# Mutating a nanobody against a bacterial RidA family protein

A phenylalanine on one helix of the target, a bacterial RidA family protein, was the landmark of this binding site. Around it lay charged helix residues and strands lined with small or hydrophobic side chains.

Target sequence: MSQGVRVKDTLYISGQFSHDMQGEFIGAGDIERQTQQTLDNLDRVLAGFGAERSNLAYVEIYLTDVQAHFEPCVALFKRYVGAHRPAGSLIGVTGLASPEQLVEISAIAHLN

Starting nanobody sequence: EVQLVESGGGLVQPGRSLTLSCAASGFDLDDTVFGWYRQAPGKQRELVAAIVGSFIYYADSVKGRFTISRDNAKNSIYLQMNSLRPEDTALYYCAALDLDEDRKKYWGQGTQVTVSS

The predicted pose of the binder on its target:
Amino acid sequence: MSQGVRVKDTLYISGQFSHDMQGEFIGAGDIERQTQQTLDNLDRVLAGFGAERSNLAYVEIYLTDVQAHFEPCVALFKRYVGAHRPAGSLIGVTGLASPEQLVEISAIAHLN
Amino acid sequence: EVQLVESGGGLVQPGRSLTLSCAASGFDLDDTVFGWYRQAPGKQRELVAAIVGSFIYYADSVKGRFTISRDNAKNSIYLQMNSLRPEDTALYYCAALDLDEDRKKYWGQGTQVTVSS
Repeated sequence: MSQGVRVKDTLYISGQFSHDMQGEFIGAGDIERQTQQTLDNLDRVLAGFGAERSNLAYVEIYLTDVQAHFEPCVALFKRYVGAHRPAGSLIGVTGLASPEQLVEISAIAHLN
Repeated sequence: EVQLVESGGGLVQPGRSLTLSCAASGFDLDDTVFGWYRQAPGKQRELVAAIVGSFIYYADSVKGRFTISRDNAKNSIYLQMNSLRPEDTALYYCAALDLDEDRKKYWGQGTQVTVSS
């Protein structure tokens, strides 16, 4: 499903979205549920490479409805990274791969 | 004590430019989401542009014409509005979103922008 590629000390992390460990989509119509599941999945990919959220260097957040979802999404993201401040962009799009998908997050992380 | 004070609104002709300023006191500019919203008569308030850390967002209707920026030394947030159109006419609000607890949102009083020949 989601994966990352390590090149030397850099992790390139594929866009994460709201699926559970069985691959089922979670949180249709619910931006807070989707954002939290997406962040949990991002955190799982980081852990699989022996990294943590403080290793995030660059993050792209994609939203299908920025007007409605900007505030809850950035609030949850801020809680996730805490005092860590990765670079990044937040981008509005007309749609994502899954028809009920509201959010997707891709990232680049640096080890050491 | 937090405070948001907008300035820079006015009457301008179509195609001209205007810069809005928001003096933001009492906020940690690096950890606060600042946004410019606008509301035309009879319409819902809409987010026009936002900035938090390095993240910047623009609504499709203003992308390429408006630029949001932040000056931490002056505790100020700016909206540069170029190529103004009559449909940009609205009351513009600076807003700050506190992300640490209950997502409390603070609003300025607004500054009017009128684009008319």

Every structure and outcome here reflects how a prediction model saw the interface, and none was measured at the bench. Residues are numbered sequentially along each chain, without an antibody numbering scheme.

In the starting design, binder V33, L47 and A50 surrounded that phenylalanine, target F70. F55 and Y57 of the binder's CDR2 reached the target's strands, while CDR3 lay along the helix and CDR1 met target K78 and R85.

## Design 1: D30Y and D31E

The CDR1 mutations D30Y and D31E left predicted binding about the same. Binder D30 had formed a salt bridge with target R85, whereas Y30 rested against that arginine. Binder D31 had touched target K78, and the longer E31 kept this contact while forming salt bridges with K78 and R85. The new charge pairs may have offset the lost one. The starting design was retained.

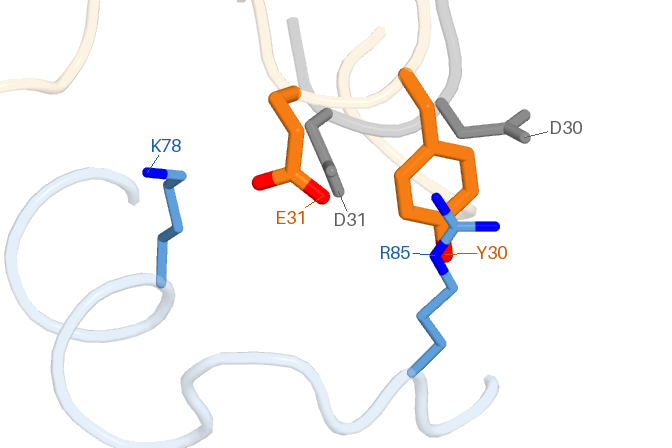
D30Y and D31E near target K78 and R85, with old side chains gray, new ones orange and target residues blue. Only one of the repeated predictions is pictured each time, with dashes for its possible hydrogen bonds; the description keeps to bonds found in a majority of the models.

## Design 2: Y57F and R103V

With Y57F in CDR2 and R103V in CDR3, predicted binding was essentially unchanged. Binder F57 kept the tyrosine's contacts with target V66 and L90 and added F70. Binder R103 had paired with target E32 and leaned on A75, but also sat near the like-charged target R79; valine only grazed A75. Elsewhere, binder D31 gained a backbone hydrogen bond to target K78, and binder D30 lost its salt bridge. Gains and losses may have cancelled, and neither mutation was kept.

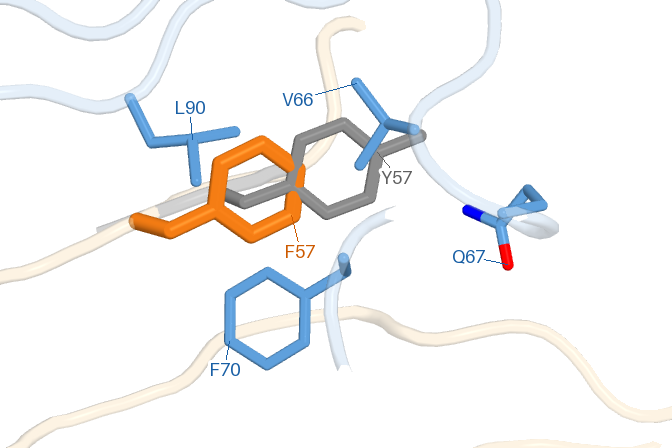
Y57F beside target V66, Q67, F70 and L90.

## Design 3: Y57K

Y57K was expected to make a much weaker binder. The tyrosine had lain against target V66 and L90, but the lysine variant could not be placed reliably on the target. A flexible, charged side chain was probably a poor substitute for a ring on this hydrophobic patch. Binder Y57 stayed.

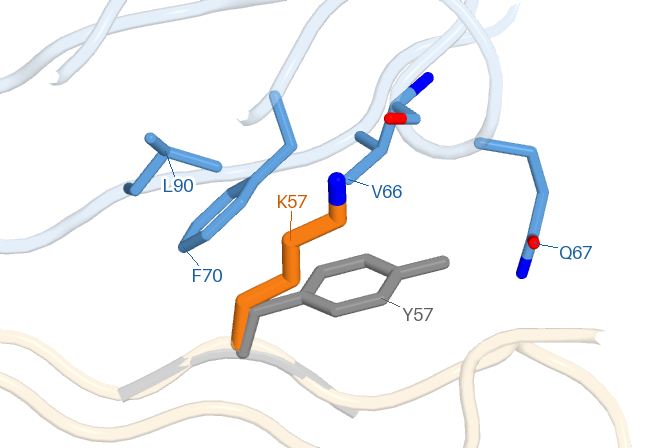
Y57K laid onto the earlier design's pose, with target V66, Q67, F70 and L90.

## Design 4: L97W

Predicted binding was weaker with L97W in CDR3. The leucine had contacted target E71, and tryptophan reached both E71 and F70, while the salt bridge from binder D30 to target R85 disappeared. The bulky indole may have shifted the fit along the helix, although the contacts did not establish a cause. The mutation was dropped.

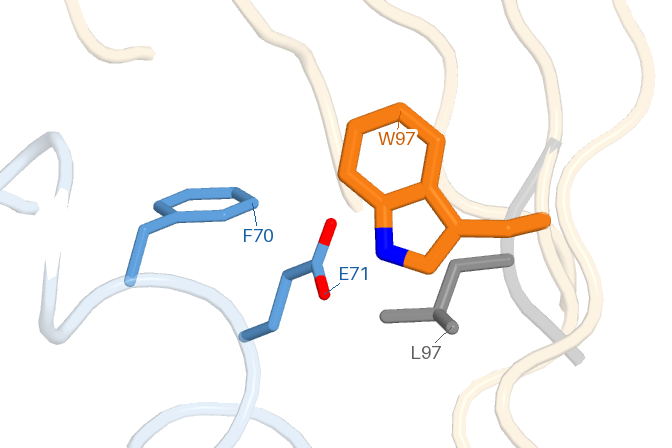
L97W next to target F70 and E71.

## Design 5: S54G and F55Y

Together, the CDR2 mutations S54G and F55Y made predicted binding much weaker. Binder S54 had only brushed target P86, A87 and G88, whereas binder F55 had nestled among target V59, I61, F77, G88 and S89. The variant gave no dependable binding arrangement. Burying a hydroxyl in that largely nonpolar pocket could have been costly, but this design alone could not separate the two mutations. The pair was set aside.

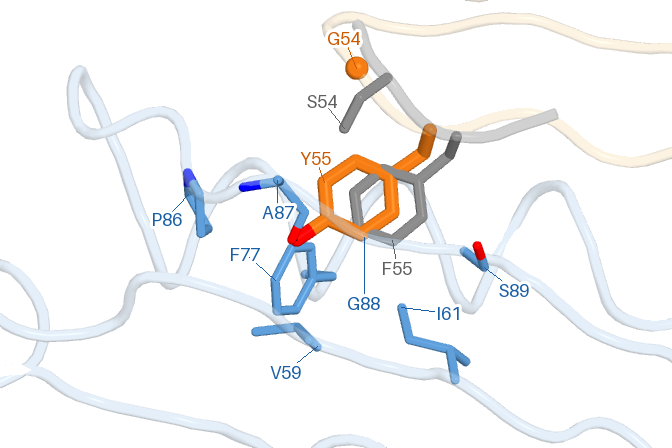
S54G and F55Y with target V59, I61, F77 and the stretch from P86 to S89.

## Design 6: S54G

S54G alone made predicted binding stronger. Glycine retained just a light touch on target G88, but its neighbors gained contacts: binder V52 with target F70, and binder F55 with target A87. Removing the side chain and freeing the backbone may have let CDR2 settle more closely. The salt bridge from binder D30 to target R85 was lost, so it appeared dispensable.

This result also pointed to F55Y as the harmful part of the previous pair. The S54G variant became the best design so far and the base for further mutation.

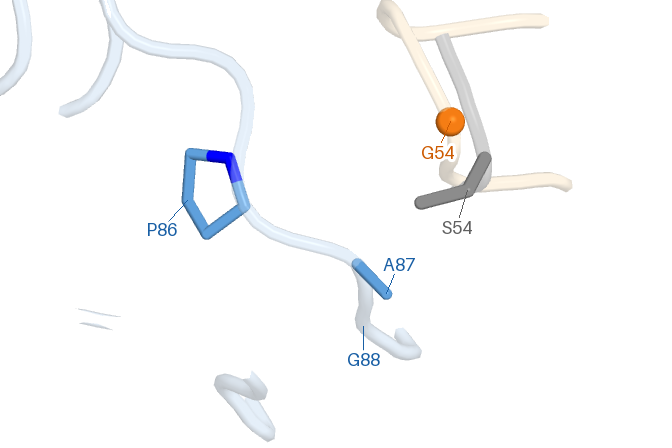
S54G beside target P86, A87 and G88.

## Design 7: Y57W

The Y57W variant was expected to be a weaker binder than the best design so far. Tryptophan contacted target V66 and L90 as tyrosine had, but binder V52 lost target F70 and binder F55 lost target A87. Those were the contacts that had arrived with S54G, which suggested that the larger ring unsettled the rest of CDR2. Tyrosine was retained.

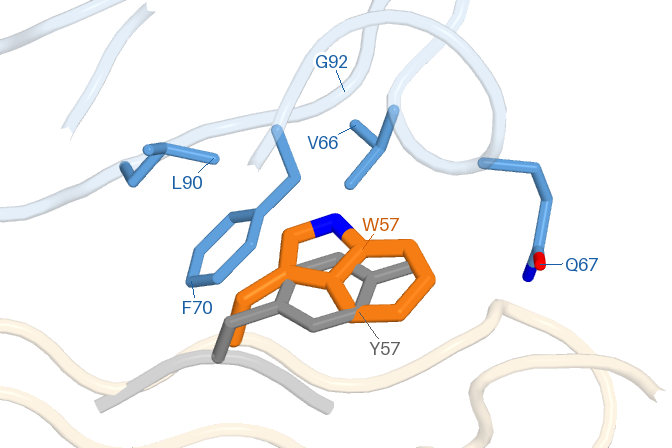
Y57W among target V66, Q67, F70, L90 and G92.

## Design 8: L99N

L99N in CDR3 made little difference to predicted binding. Leucine had rested on target A75 and K78, and asparagine kept only K78, while binder V33 gained contact with target V74 and K78. A polar residue seemed tolerable beside this charged stretch of helix, perhaps helped by that compensation. The mutation was not carried forward.

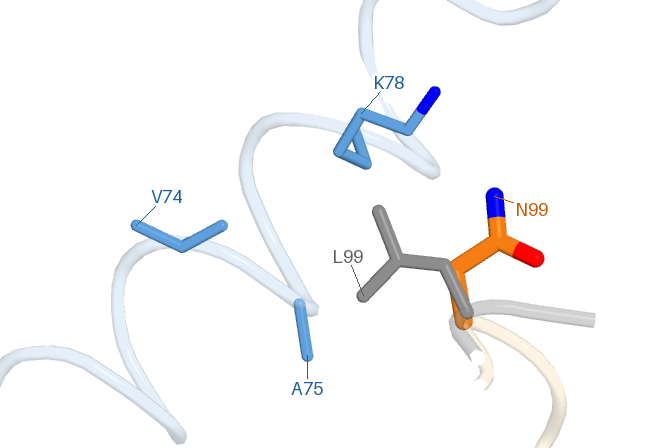
L99N near target V74, A75 and K78.

## Design 9: Y57N

Predicted binding became much weaker with Y57N. The ring that had covered target V66 and L90 was gone, and the prediction no longer settled on a trustworthy complex. Since neutral asparagine fared badly just as lysine had, the likely problem was the loss of a broad hydrophobic face, more than charge alone. The best design so far kept Y57.

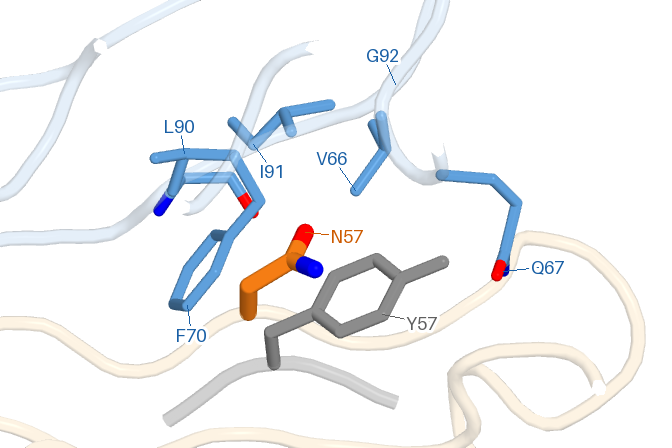
Y57N with target V66, Q67, F70, L90, I91 and G92.

## Design 10: D31Y

With D31Y in CDR1, predicted binding stayed about level. In the best design so far, binder D31 formed salt bridges with target K78 and R85; tyrosine merely skimmed K78. Surface charge pairs compete with water and often contribute little, which might explain why their loss was tolerated. Aspartate remained in place.

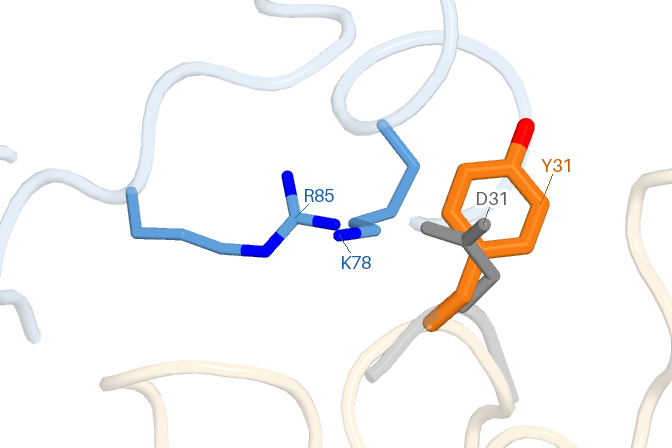
D31Y beside target K78 and R85.

## Design 11: A50W and A59Q

Combining A50W and A59Q in CDR2 gave what was expected to be a weaker binder. Binder A50 had touched target F70, and tryptophan extended to target V74 and L90 as well. However, binder V33 and V52 both lost target F70, and V52 also lost target V74. Binder position 59 made no consistent contact as either residue. Crowding by the indole was a plausible cause, though an effect of A59Q could not be excluded. Both mutations were discarded.

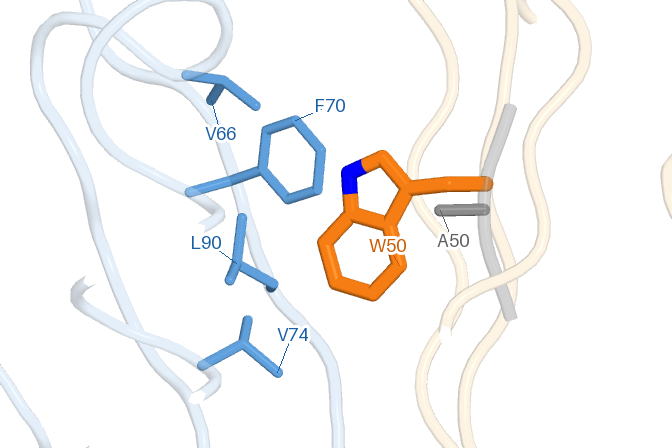
A50W among target V66, F70, V74 and L90.

## Design 12: L99E

L99E left predicted binding much as it was. Glutamate gave up the leucine's contacts with target A75 and K78 and found no lasting partner, despite the nearby lysine. Binder D31 gained a backbone hydrogen bond to target K78. Together with L99N, this suggested that binder position 99 contributed little, and leucine was left there.

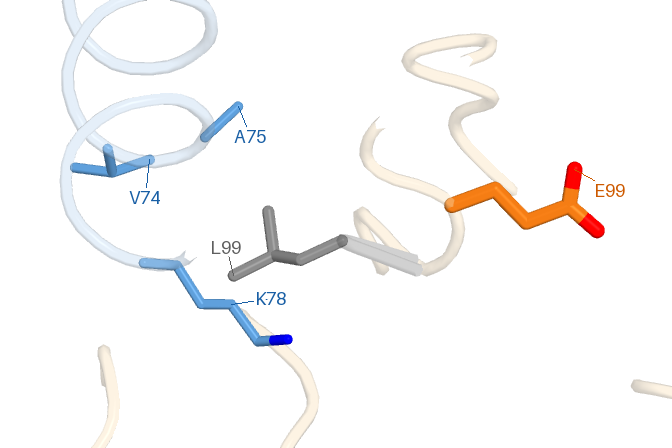
L99E near target V74, A75 and K78.

## Design 13: V52F and I56L

The CDR2 mutations V52F and I56L made predicted binding much stronger. Binder V52 had contacted target F70 and V74, whereas F52 lay against target K78 and R85, whose long side chains can offer a surface to an aromatic ring. Binder I56 had scarcely reached target L90, but L56 formed backbone-to-backbone hydrogen bonds with target G88 and L90. Binder G54 added another with G88.

Binder D31 also gained a backbone hydrogen bond to target K78, and binder Y57 reached target F70. In exchange, binder Y37 lost its hydrogen bond to target E71, and binder F55 lost target V59 and A87. CDR2 appeared to have moved into strand-like pairing with the target, which may explain the gain, but neither mutation could be credited alone. Both joined S54G in the best design so far.

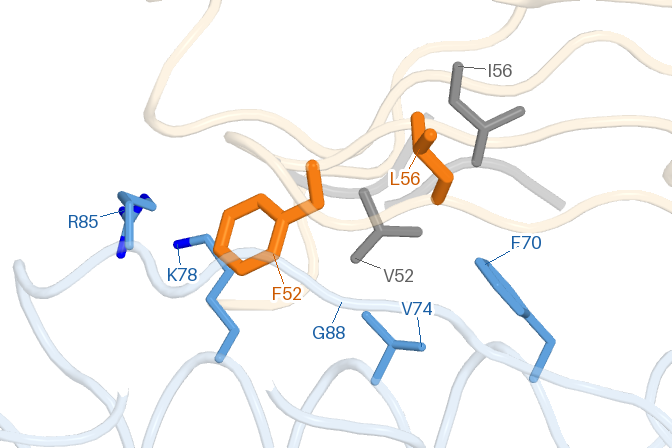
V52F and I56L with target F70, V74, K78, R85 and G88.

## Design 14: F55L

F55L was expected to give a stronger binder. Leucine kept the phenylalanine's contacts with target I61, F77, G88 and S89, giving up L90. Binder F52 gained target F77, while binder Y57 lost target F70. A smaller, still hydrophobic side chain may have fitted the pocket more comfortably and made room for the ring at binder position 52. The mutation was carried forward.

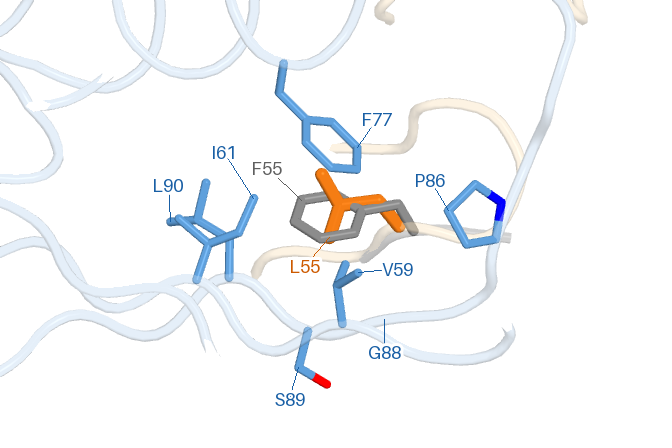
F55L among target V59, I61, F77, P86, G88, S89 and L90.

## Design 15: A50Q and F52N

With A50Q and F52N, predicted binding was much weaker. Binder A50 had sat against target F70, and binder F52 against target F77, K78 and R85. No reliable placement emerged for the variant, so its contacts could not be read. Polar amides probably suited these packing roles poorly, though either mutation or both could have been responsible. Neither was adopted.

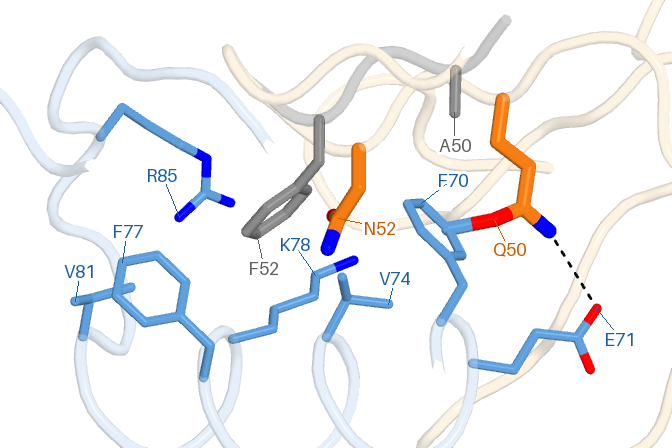
A50Q and F52N with target F70, V74, F77, K78 and R85 among the residues drawn.

## Design 16: L55Y

L55Y made predicted binding much weaker. Tyrosine lost the leucine's contact with target I61, added V59, P86 and A87, and hydrogen-bonded to the backbone of A87. Meanwhile, binder F52 lost target F77 and R85, and binder G54 lost its backbone bond with target G88. The longer, polar-tipped side chain seemed to gain its own contacts at the expense of the surrounding loop, consistent with the earlier result involving F55Y. Leucine was kept.

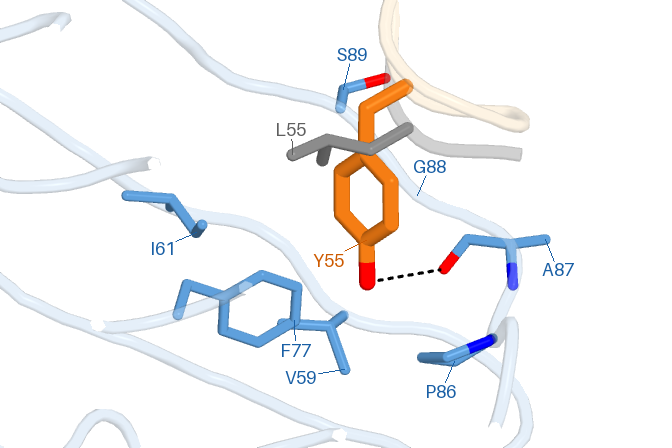
L55Y among target V59, I61, F77 and the stretch from P86 to S89.

## The final design: V52F, S54G, F55L and I56L

Design 14 was the best overall. Its four mutations all lay in CDR2, its interface was predicted with confidence, and it was expected to be a much stronger binder than the starting nanobody.

Final sequence: EVQLVESGGGLVQPGRSLTLSCAASGFDLDDTVFGWYRQAPGKQRELVAAIFGGLLYYADSVKGRFTISRDNAKNSIYLQMNSLRPEDTALYYCAALDLDEDRKKYWGQGTQVTVSS

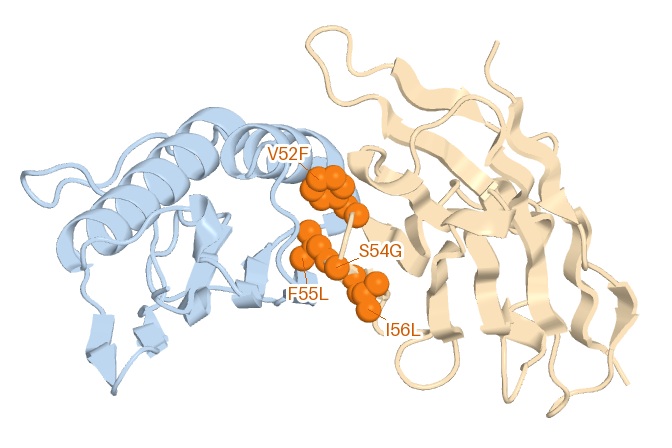
The whole final complex, with the target pale blue, the binder pale orange and side chains that differ from the start as orange spheres.

## What this target wants from a binder

The predictions favored a CDR2 whose backbone paired with the target strand at G88 and L90. Within that binder loop, they preferred glycine at 54, a compact hydrophobic leucine at 55 against target I61 and F77, and the combination of phenylalanine at 52 with leucine at 56. Binder position 57 was best served by a single aromatic ring over target V66 and L90: tyrosine, or apparently phenylalanine, which was tried only alongside another mutation.

Around target F70, the favored design kept modest nonpolar side chains, namely binder V33, L47, A50 and L97. Changes at binder positions 30, 31, 99 and 103 had little net effect on predicted binding, even when salt bridges came or went.

The predictions disfavored tyrosine at binder position 55, lysine, asparagine or tryptophan at 57, and tryptophan at 97. They also disfavored the paired mutations that enlarged position 50, one of which made 52 polar as well. Extra contacts from one large side chain were not enough when its neighbors lost their packing or backbone hydrogen bonds.